# Side-chain swaps in a nanobody against a nuclear transport factor 2 family protein

An arginine on one strand of the target lies among charged side chains of the starting nanobody, with a second arginine and several aromatic rings nearby. The target is a nuclear transport factor 2 family protein from Bacteroidota. All structures and binding effects here are a model's best estimates, and none has been measured.

Target sequence: MKKFSFIISILFVSISSNAQSDASTIRDIETVCNYYLIGGTNGDSIMYSKAFAPDGQMRFVRNDTLFNVSLKDFMARMKNSGIKQNRTTKIENIQVFGTAATAKLTIEYPTFFYHDIMGLLKTKDGWKIVSKIFYREDKTK

Starting nanobody: DVQLQASGGGSVQAGGSLRLSCVASQNLDNFYDMGWYRQVPGSQRERVALIDDFFPTYAGSVEGRFTISRDNAKNSIYLQMNNLKPEDSAVYYCRADGDRIYWGQGTQVTVSS

Predicted complex (target, then binder):
Amino acid sequence: MKKFSFIISILFVSISSNAQSDASTIRDIETVCNYYLIGGTNGDSIMYSKAFAPDGQMRFVRNDTLFNVSLKDFMARMKNSGIKQNRTTKIENIQVFGTAATAKLTIEYPTFFYHDIMGLLKTKDGWKIVSKIFYREDKTK
Amino acid sequence: DVQLQASGGGSVQAGGSLRLSCVASQNLDNFYDMGWYRQVPGSQRERVALIDDFFPTYAGSVEGRFTISRDNAKNSIYLQMNNLKPEDSAVYYCRADGDRIYWGQGTQVTVSS
Repeated sequence: MKKFSFIISILFVSISSNAQSDASTIRDIETVCNYYLIGGTNGDSIMYSKAFAPDGQMRFVRNDTLFNVSLKDFMARMKNSGIKQNRTTKIENIQVFGTAATAKLTIEYPTFFYHDIMGLLKTKDGWKIVSKIFYREDKTK
Repeated sequence: DVQLQASGGGSVQAGGSLRLSCVASQNLDNFYDMGWYRQVPGSQRERVALIDDFFPTYAGSVEGRFTISRDNAKNSIYLQMNNLKPEDSAVYYCRADGDRIYWGQGTQVTVSS
């Protein structure tokens, strides 16, 4: 009877420790992604800048041409306007591997989507987006 | 309310150039998407070029000949149209997407062979 109770206690400690660590890491990455998503929706360039490592890169293809823009230059395009964008946002999927992670974000405007695939690293200053690739999906036929 | 004022249309011979301008009554930061559309009679408006927060995108038929640009200080976007062809003849409209979709008045472009 005491051995069965002892086994249950060990299992709870093991499960609780792992679940809390994974949930805390996921929450931290969501916070970083939301600096980008909420900052962009609200025209808040100060919040927006918290998301990115400035020496990181944004890459995308338009008209079959590959573009490369530093995340420093990407952030510099954003003004601290305070103007709320007519869009909705979603964090779709987060995968974590030690100090590296990916996050899939969806940004929906009335006539198109952005599909973002973010690469994140855990730095001494916390998690940062170091890579942004994206695709613009138009809703028109 | 938002006003978009388009100008710069006209008549040119094939191979010529025109520059269209669109002046907004508000700061361009109020818009998440801006672009140029064109329409020939009996057809729907087609997107020619757009400029969002990142880089321009062009219709395949104008790629390499047309350039969209943005000047925030003048609240303006432009369409530089080079090496014009008769099939580029249309009414050109500027569009801005913000709290709702805004259209400028059309400006006629006519390219003769």

Numbering is sequential along each chain, without an antibody scheme. Every swap is in the binder, and each variant is compared with the working design, the best one so far.

## Tyr32→Met/Thr57→Tyr

Tyr32 in CDR1 rests against target Tyr109, Pro110 and Phe112, while Thr57 in CDR2 hydrogen-bonds to target Arg62. The pair seems to hurt predicted binding severely. The model cannot place this variant reliably, so the damage cannot be traced to either swap.

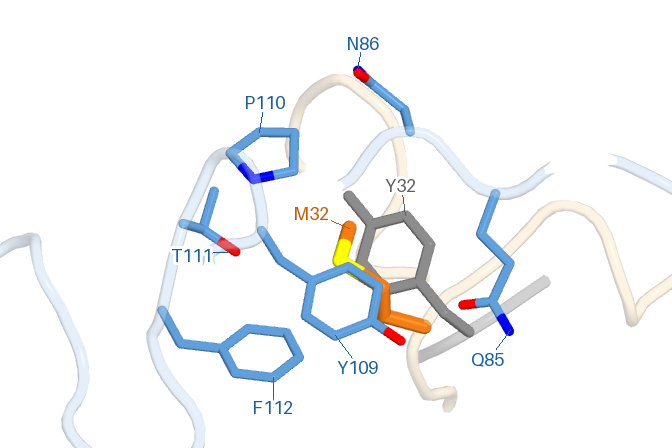
Tyr32→Met near target Tyr109, Pro110 and Phe112, with the old side chain gray, the new one orange and target residues blue. Throughout, dashed lines are the polar contacts of just the one model drawn; the discussion ignores those that don't recur across predictions.

## Asp53→Arg/Phe54→Met

In CDR2, Asp53 grazes target Arg77 and Tyr114, and Phe54 lies against target Phe74. With these swaps, predicted engagement is greatly impaired. No dependable pose emerges. Losing the ring or adding positive charge near target Arg77 could be responsible.

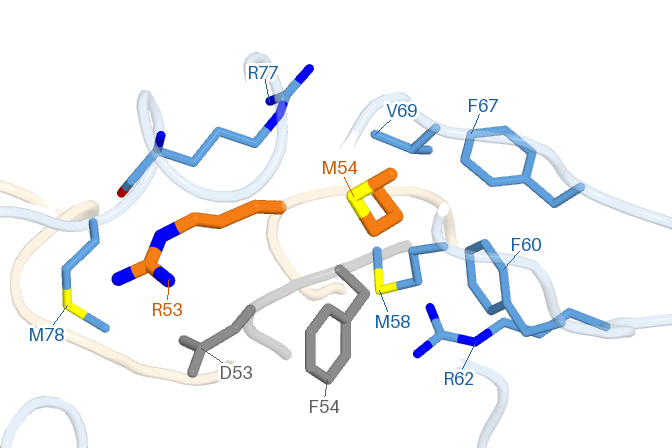
Asp53→Arg/Phe54→Met near target Phe60, Arg62 and Arg77.

## Phe54→Ile/Phe55→Arg

Both CDR2 rings meet hydrophobic target residues: Phe54 touches Phe74, and Phe55 covers Phe60 and Val69. Against the working design, this variant ranks far lower for predicted binding. Its placement is uncertain. It shares the loss of Phe54 with the previous variant, which casts suspicion on that change without isolating it.

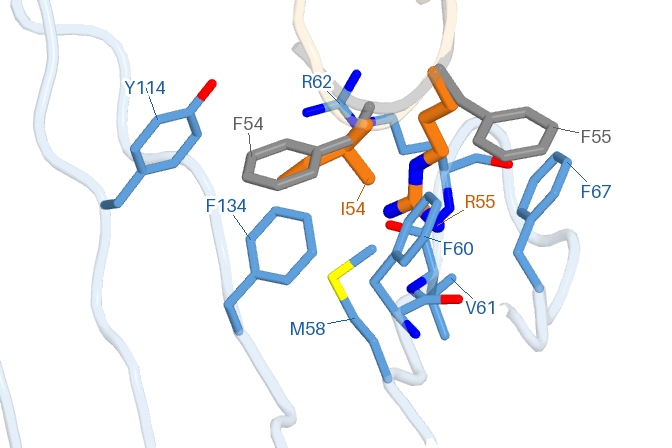
Phe54→Ile/Phe55→Arg, overlaid on the working design's pose, near target Phe60, Arg62 and Phe67.

## Tyr32→Asn/Asp33→Gly

Tyr32 contacts the patch around target Tyr109, and its CDR1 neighbour Asp33 touches target Phe112 and forms a salt bridge with target Arg136. In this model, the swaps appear to leave the binder worse at binding. The pose is again unresolved, though removing the charge partner of target Arg136 is a plausible cost.

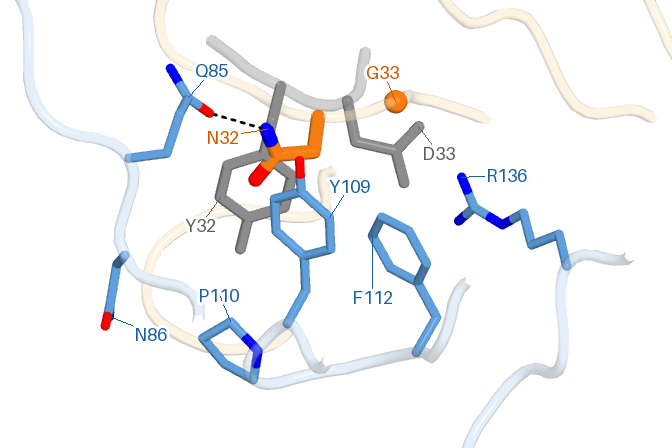
Tyr32→Asn/Asp33→Gly near target Tyr109, Phe112 and Arg136.

## Asp53→Asn/Asp97→Glu

Asp53 only brushes target Arg77 and Tyr114, and Asp97 in CDR3 scarcely reaches target Thr111. The pair seems to help predicted binding and becomes the working design.

Glu97 now lies against target Thr111 and hydrogen-bonds to it, probably because its extra methylene supplies the reach. Asn53 stays peripheral, and binder Tyr32 trades target Pro110 for Gln85. The new hydrogen bond is the most visible explanation, although neither swap is tested alone.

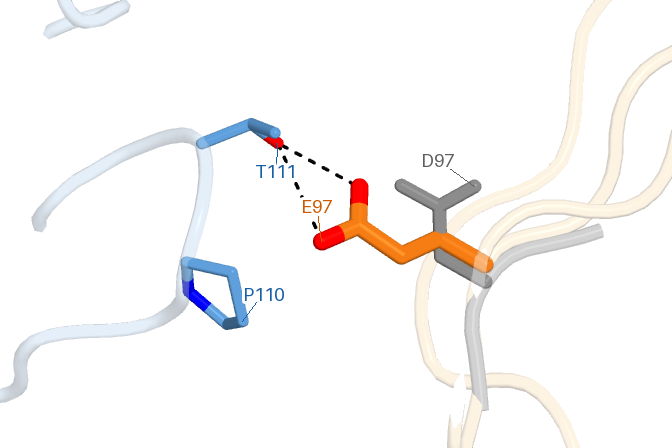
Asp97→Glu beside target Pro110 and Thr111.

## Thr57→Asp/Asp99→Gln

Thr57 hydrogen-bonds to target Arg62, while Asp99 in CDR3 lightly touches target Asn86. If the binder takes on both swaps, its engagement is expected to be enhanced, and they are carried forward.

Asp57 rests against target Arg62 with neither the hydrogen bond nor a salt bridge. Gln99 skims target Lys84 and Asn86, and binder Tyr58 settles against target Asn63. An acid may suit the nearby arginines, but the contacts do not clearly explain the gain.

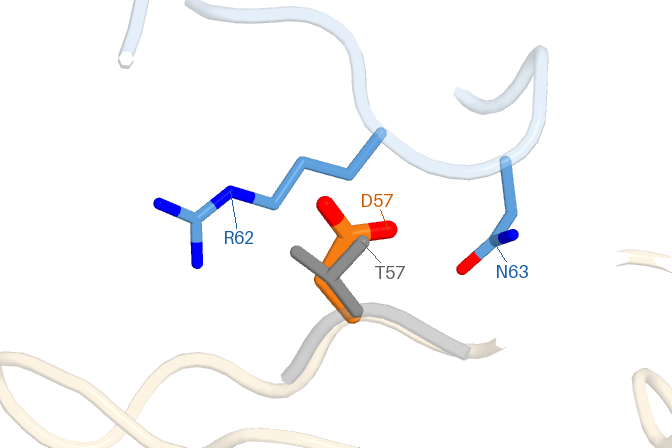
Thr57→Asp beside target Arg62 and Asn63.

## Leu50→Tyr/Asp52→Glu

Leu50 in CDR2 leans on target Arg136. Asp52 forms salt bridges with target Arg62 and Arg136 and hydrogen-bonds to target Tyr114. This variant ranks far below the working design for predicted binding and has no reliable pose. The charge is retained, so the larger side chains may simply not fit between the arginines.

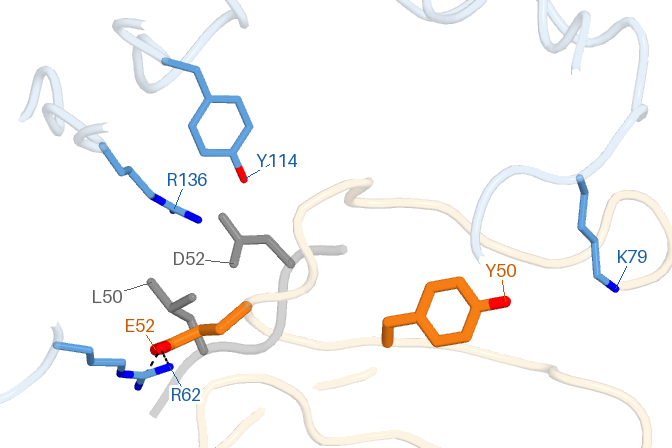
Leu50→Tyr/Asp52→Glu near target Arg62, Tyr114 and Arg136.

## Asn30→Arg/Tyr32→Pro

Asn30 in CDR1 makes slight contact with target Ile83, and Tyr32 now lies against target Gln85, Tyr109 and Phe112. In this model, the swaps appear to improve binding, giving a new working design.

Arg30 rests on target Ile83, while Pro32 keeps only target Tyr109. Binder Glu97 gains target Pro110 and Phe112, and binder Gln99 forms a backbone hydrogen bond with target Asn86. Binder Asp29 loosens its contact with target Lys79. Proline may stiffen CDR1 while leaving room for CDR3, though Arg30 could also contribute.

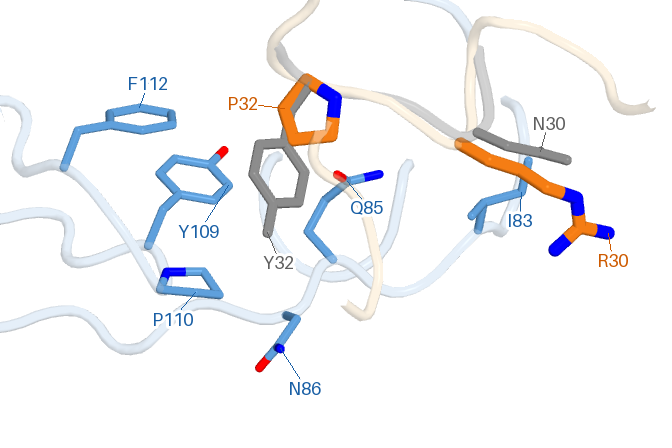
Asn30→Arg/Tyr32→Pro near target Ile83, Tyr109 and Phe112.

## Pro32→Phe/Arg95→Leu

Pro32 touches target Tyr109, and Arg95 in CDR3 hydrogen-bonds to target Thr111. These swaps seem to hurt predicted binding badly, and the model finds no convincing placement. Leucine cannot make the side-chain hydrogen bond, and phenylalanine may crowd CDR3.

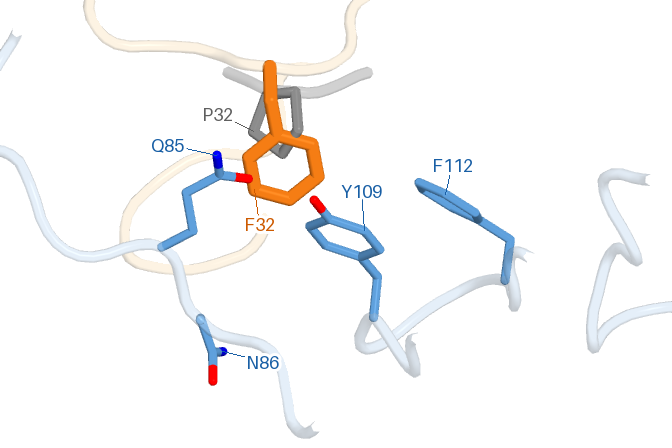
Pro32→Phe near target Gln85, Tyr109 and Phe112.

## Asn53→Thr/Pro56→Asp

Both CDR2 residues are at the fringe of contact, Asn53 with target Arg77 and Pro56 with target Arg62. With these swaps, predicted engagement is strongly impaired.

Thr53 gains a backbone hydrogen bond with target Arg77, and Asp56 forms a salt bridge with target Arg62. However, binder Asp52 loses both its salt bridges, and binder Phe55 loses its backbone bond with target Arg62. Proline may hold the loop in the shape those interactions require.

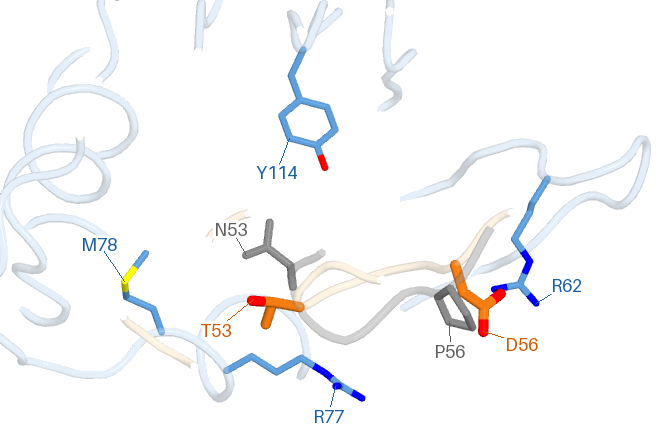
Asn53→Thr/Pro56→Asp near target Arg62, Arg77 and Tyr114.

## Phe55→Tyr/Glu97→Gln

Phe55 covers target Phe60 and Val69, while Glu97 lies along target Pro110, Thr111 and Phe112. The variant ranks about level with the working design for predicted binding and is not adopted.

Gln97 reproduces the glutamate's contacts, suggesting that reach and hydrogen bonding matter more than charge. Tyr55 adds contact with target Met58 and a hydrogen bond to target Arg77, but binder Phe54 loses its own backbone bond with that arginine.

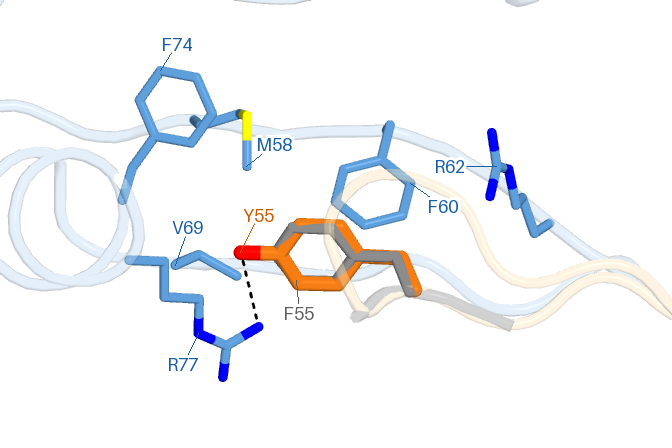
Phe55→Tyr near target Met58, Phe60, Val69 and Arg77.

## Asp29→Pro/Asp33→Leu

Asp29 in CDR1 skirts the target loop from Lys79 to Gln85, and Asp33 pairs with target Arg136. In this model, the swaps appear to weaken binding.

Pro29 gains a backbone hydrogen bond with target Gln85. Leu33 touches target Phe112 and Arg136 but offers no charge. Binder Asp57 takes up a salt bridge with that arginine as binder Leu50 loses contact, apparently a poor substitute for the earlier arrangement.

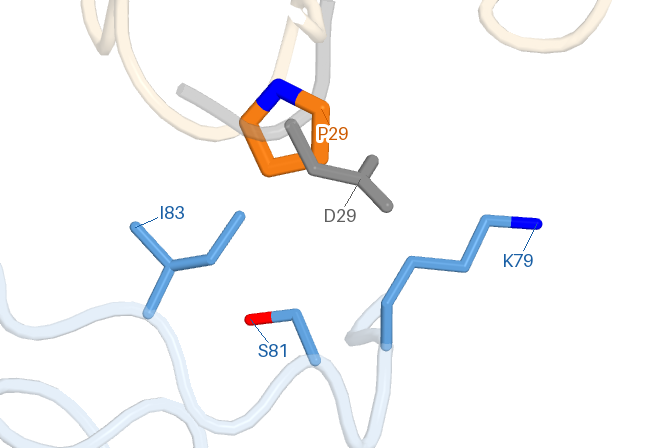
Asp29→Pro near target Lys79, Ser81 and Ile83.

## Glu97→Asn/Gln99→Asp

Glu97 hydrogen-bonds to both the side chain and backbone of target Thr111, and Gln99 bonds to target Lys84 and Asn86. The pair seems to hurt predicted binding.

Asn97 keeps only the side-chain bond, Asp99 merely grazes target Asn86, and binder Asp33 slips off target Phe112. Both replacements are a methylene shorter and probably cannot span the gap as well.

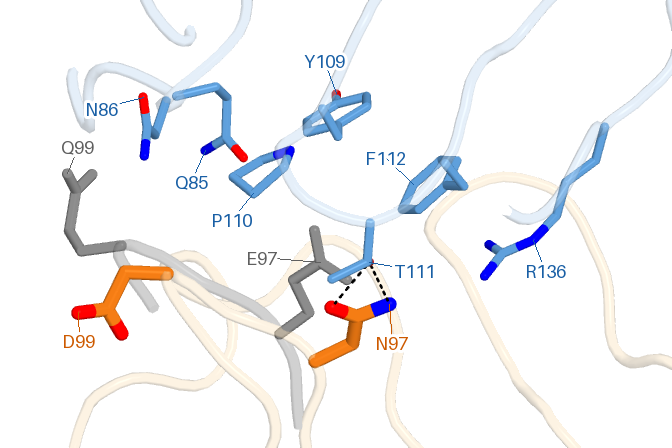
Glu97→Asn/Gln99→Asp near target Asn86, Pro110, Thr111 and Phe112.

## Asp33→Gly/Pro56→Leu

Asp33 contacts target Phe112 and Arg136, while Pro56 just reaches target Arg62. If the binder takes on these swaps, its engagement is expected to fall sharply.

The pose shifts, and Gly33 makes no stable contact. Leu56 forms a backbone bond with target Arg62, but binder Asp52 again loses both salt bridges, and binder Arg95 approaches the like-charged target Arg136. Both swaps plausibly disturb the charge pairing.

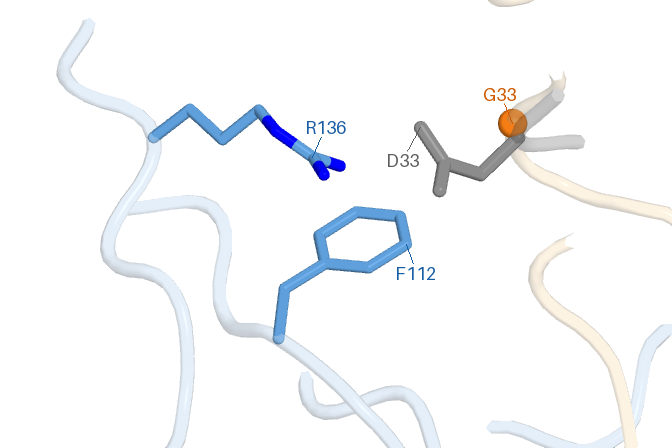
Asp33→Gly beside target Phe112 and Arg136.

## Asp29→Glu/Asp33→Pro

Asp29 sits loosely near target Lys79, and Asp33 holds its salt bridge with target Arg136. The variant ranks far lower for predicted binding than the working design. No trustworthy pose is available, but the result fits the decline in every other variant lacking Asp33.

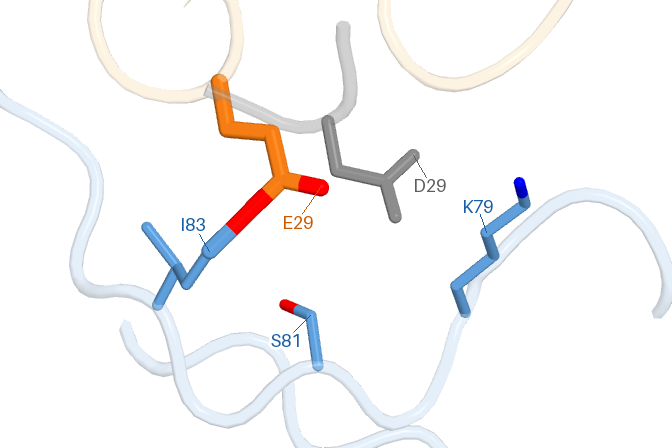
Asp29→Glu near target Lys79, Ser81 and Ile83.

## Pro32→Gly/Asp57→Ser

Pro32 rests on target Tyr109 and Asp57 on target Arg62. In this model, the swaps appear to leave the binder worse at binding.

Gly32 only skims the aromatic patch, while Ser57 keeps its contact. Binder Gln99 loses its bond to the backbone of target Lys84, though small contacts form elsewhere. A floppier CDR1 or the loss of an acid near the arginines may be the cost.

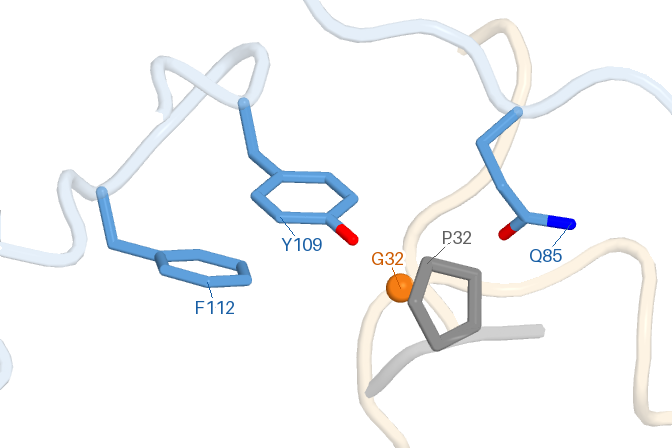
Pro32→Gly near target Gln85, Tyr109 and Phe112.

## Phe55→Arg/Asp57→Asn

Phe55 covers target Phe60 and Val69 and has a backbone bond with target Arg62, which Asp57 also touches. The pair seems to matter little for predicted binding, and the working design stands.

Arg55 keeps the backbone bond and lies against target Phe60 and Phe67, though close to the positive target Arg77. Asn57 adds hydrogen bonds to target Asn63, and binder Asp29 pairs with target Lys79. Gains and losses may cancel. This tolerance of Arg55 points further toward Phe54 as the costly loss in the earlier Phe54→Ile/Phe55→Arg variant.

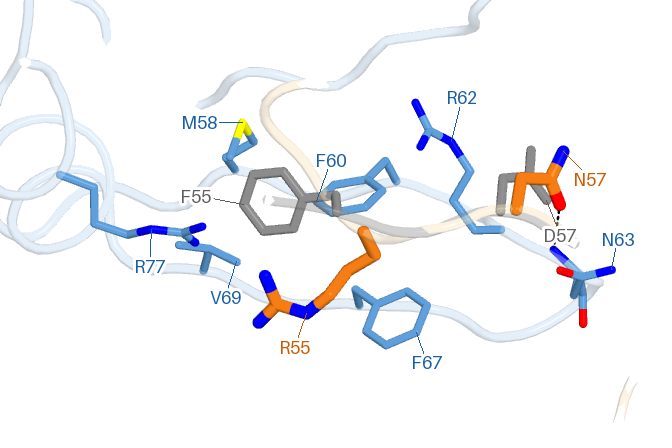
Phe55→Arg/Asp57→Asn near target Phe60, Arg62, Asn63 and Arg77.

## Asp29→Trp/Pro56→Trp

Asp29 and Pro56 make only glancing contacts, with the target's Lys79 loop and Arg62 respectively. With both swaps, predicted engagement is impaired.

Trp29 lies against target Arg77 and Lys79, and Trp56 against target Phe60, Arg62 and Phe67. Yet binder Asp52 loses both salt bridges, as in every variant that replaces Pro56. The added surface apparently does not repay that loss.

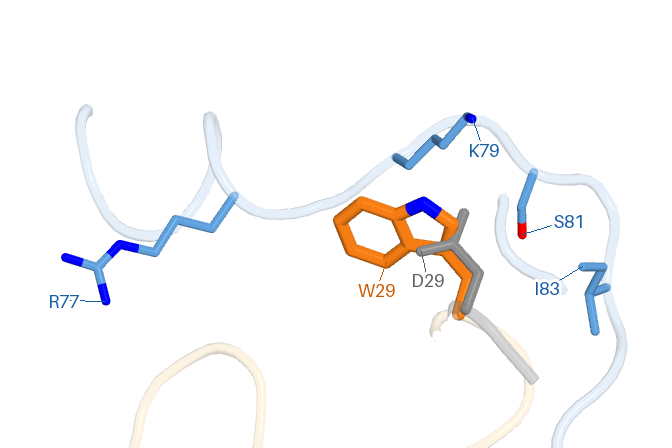
Asp29→Trp near target Arg77, Lys79 and Ile83.

## What the predictions favor

The best design overall carries Asn30→Arg/Tyr32→Pro/Asp53→Asn/Thr57→Asp/Asp97→Glu/Asp99→Gln. Its predicted binding is far better than that of the starting nanobody, and its interface is modelled with confidence.

Final nanobody: DVQLQASGGGSVQAGGSLRLSCVASQNLDRFPDMGWYRQVPGSQRERVALIDNFFPDYAGSVEGRFTISRDNAKNSIYLQMNNLKPEDSAVYYCRAEGQRIYWGQGTQVTVSS

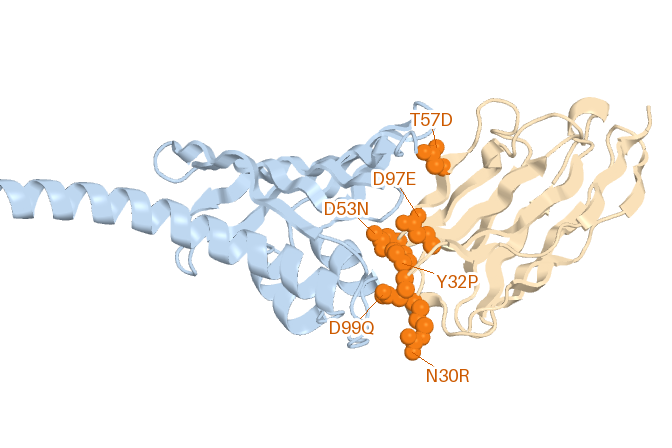
The final complex, with the target pale blue, the binder pale orange and side chains that differ from the start as orange spheres.

The predictions favor short acids at binder positions 33 and 52, both paired with target Arg136 and the latter also with target Arg62. Binder Leu50 and Pro56 appear to support this arrangement, and Phe54 is best retained. Position 55 accepts an aromatic ring or arginine over target Phe60, while position 57 suits aspartate or asparagine. Because swaps come in pairs, these individual roles remain inferences.

Toward target Ile83 and Tyr109, the model favors binder Arg30 with a compact, rigid Pro32. In CDR3 it favors long polar side chains: Arg95 and glutamate or glutamine at 97 for target Thr111, and Gln99 for the target's Lys84 and Asn86.

The changes to avoid are removing binder Asp33, enlarging positions 50 and 52 together, shortening 97 and 99 together, and replacing Pro56. Added contacts are predicted to be a poor trade when they cost binder Asp52 its salt bridges with the two target arginines.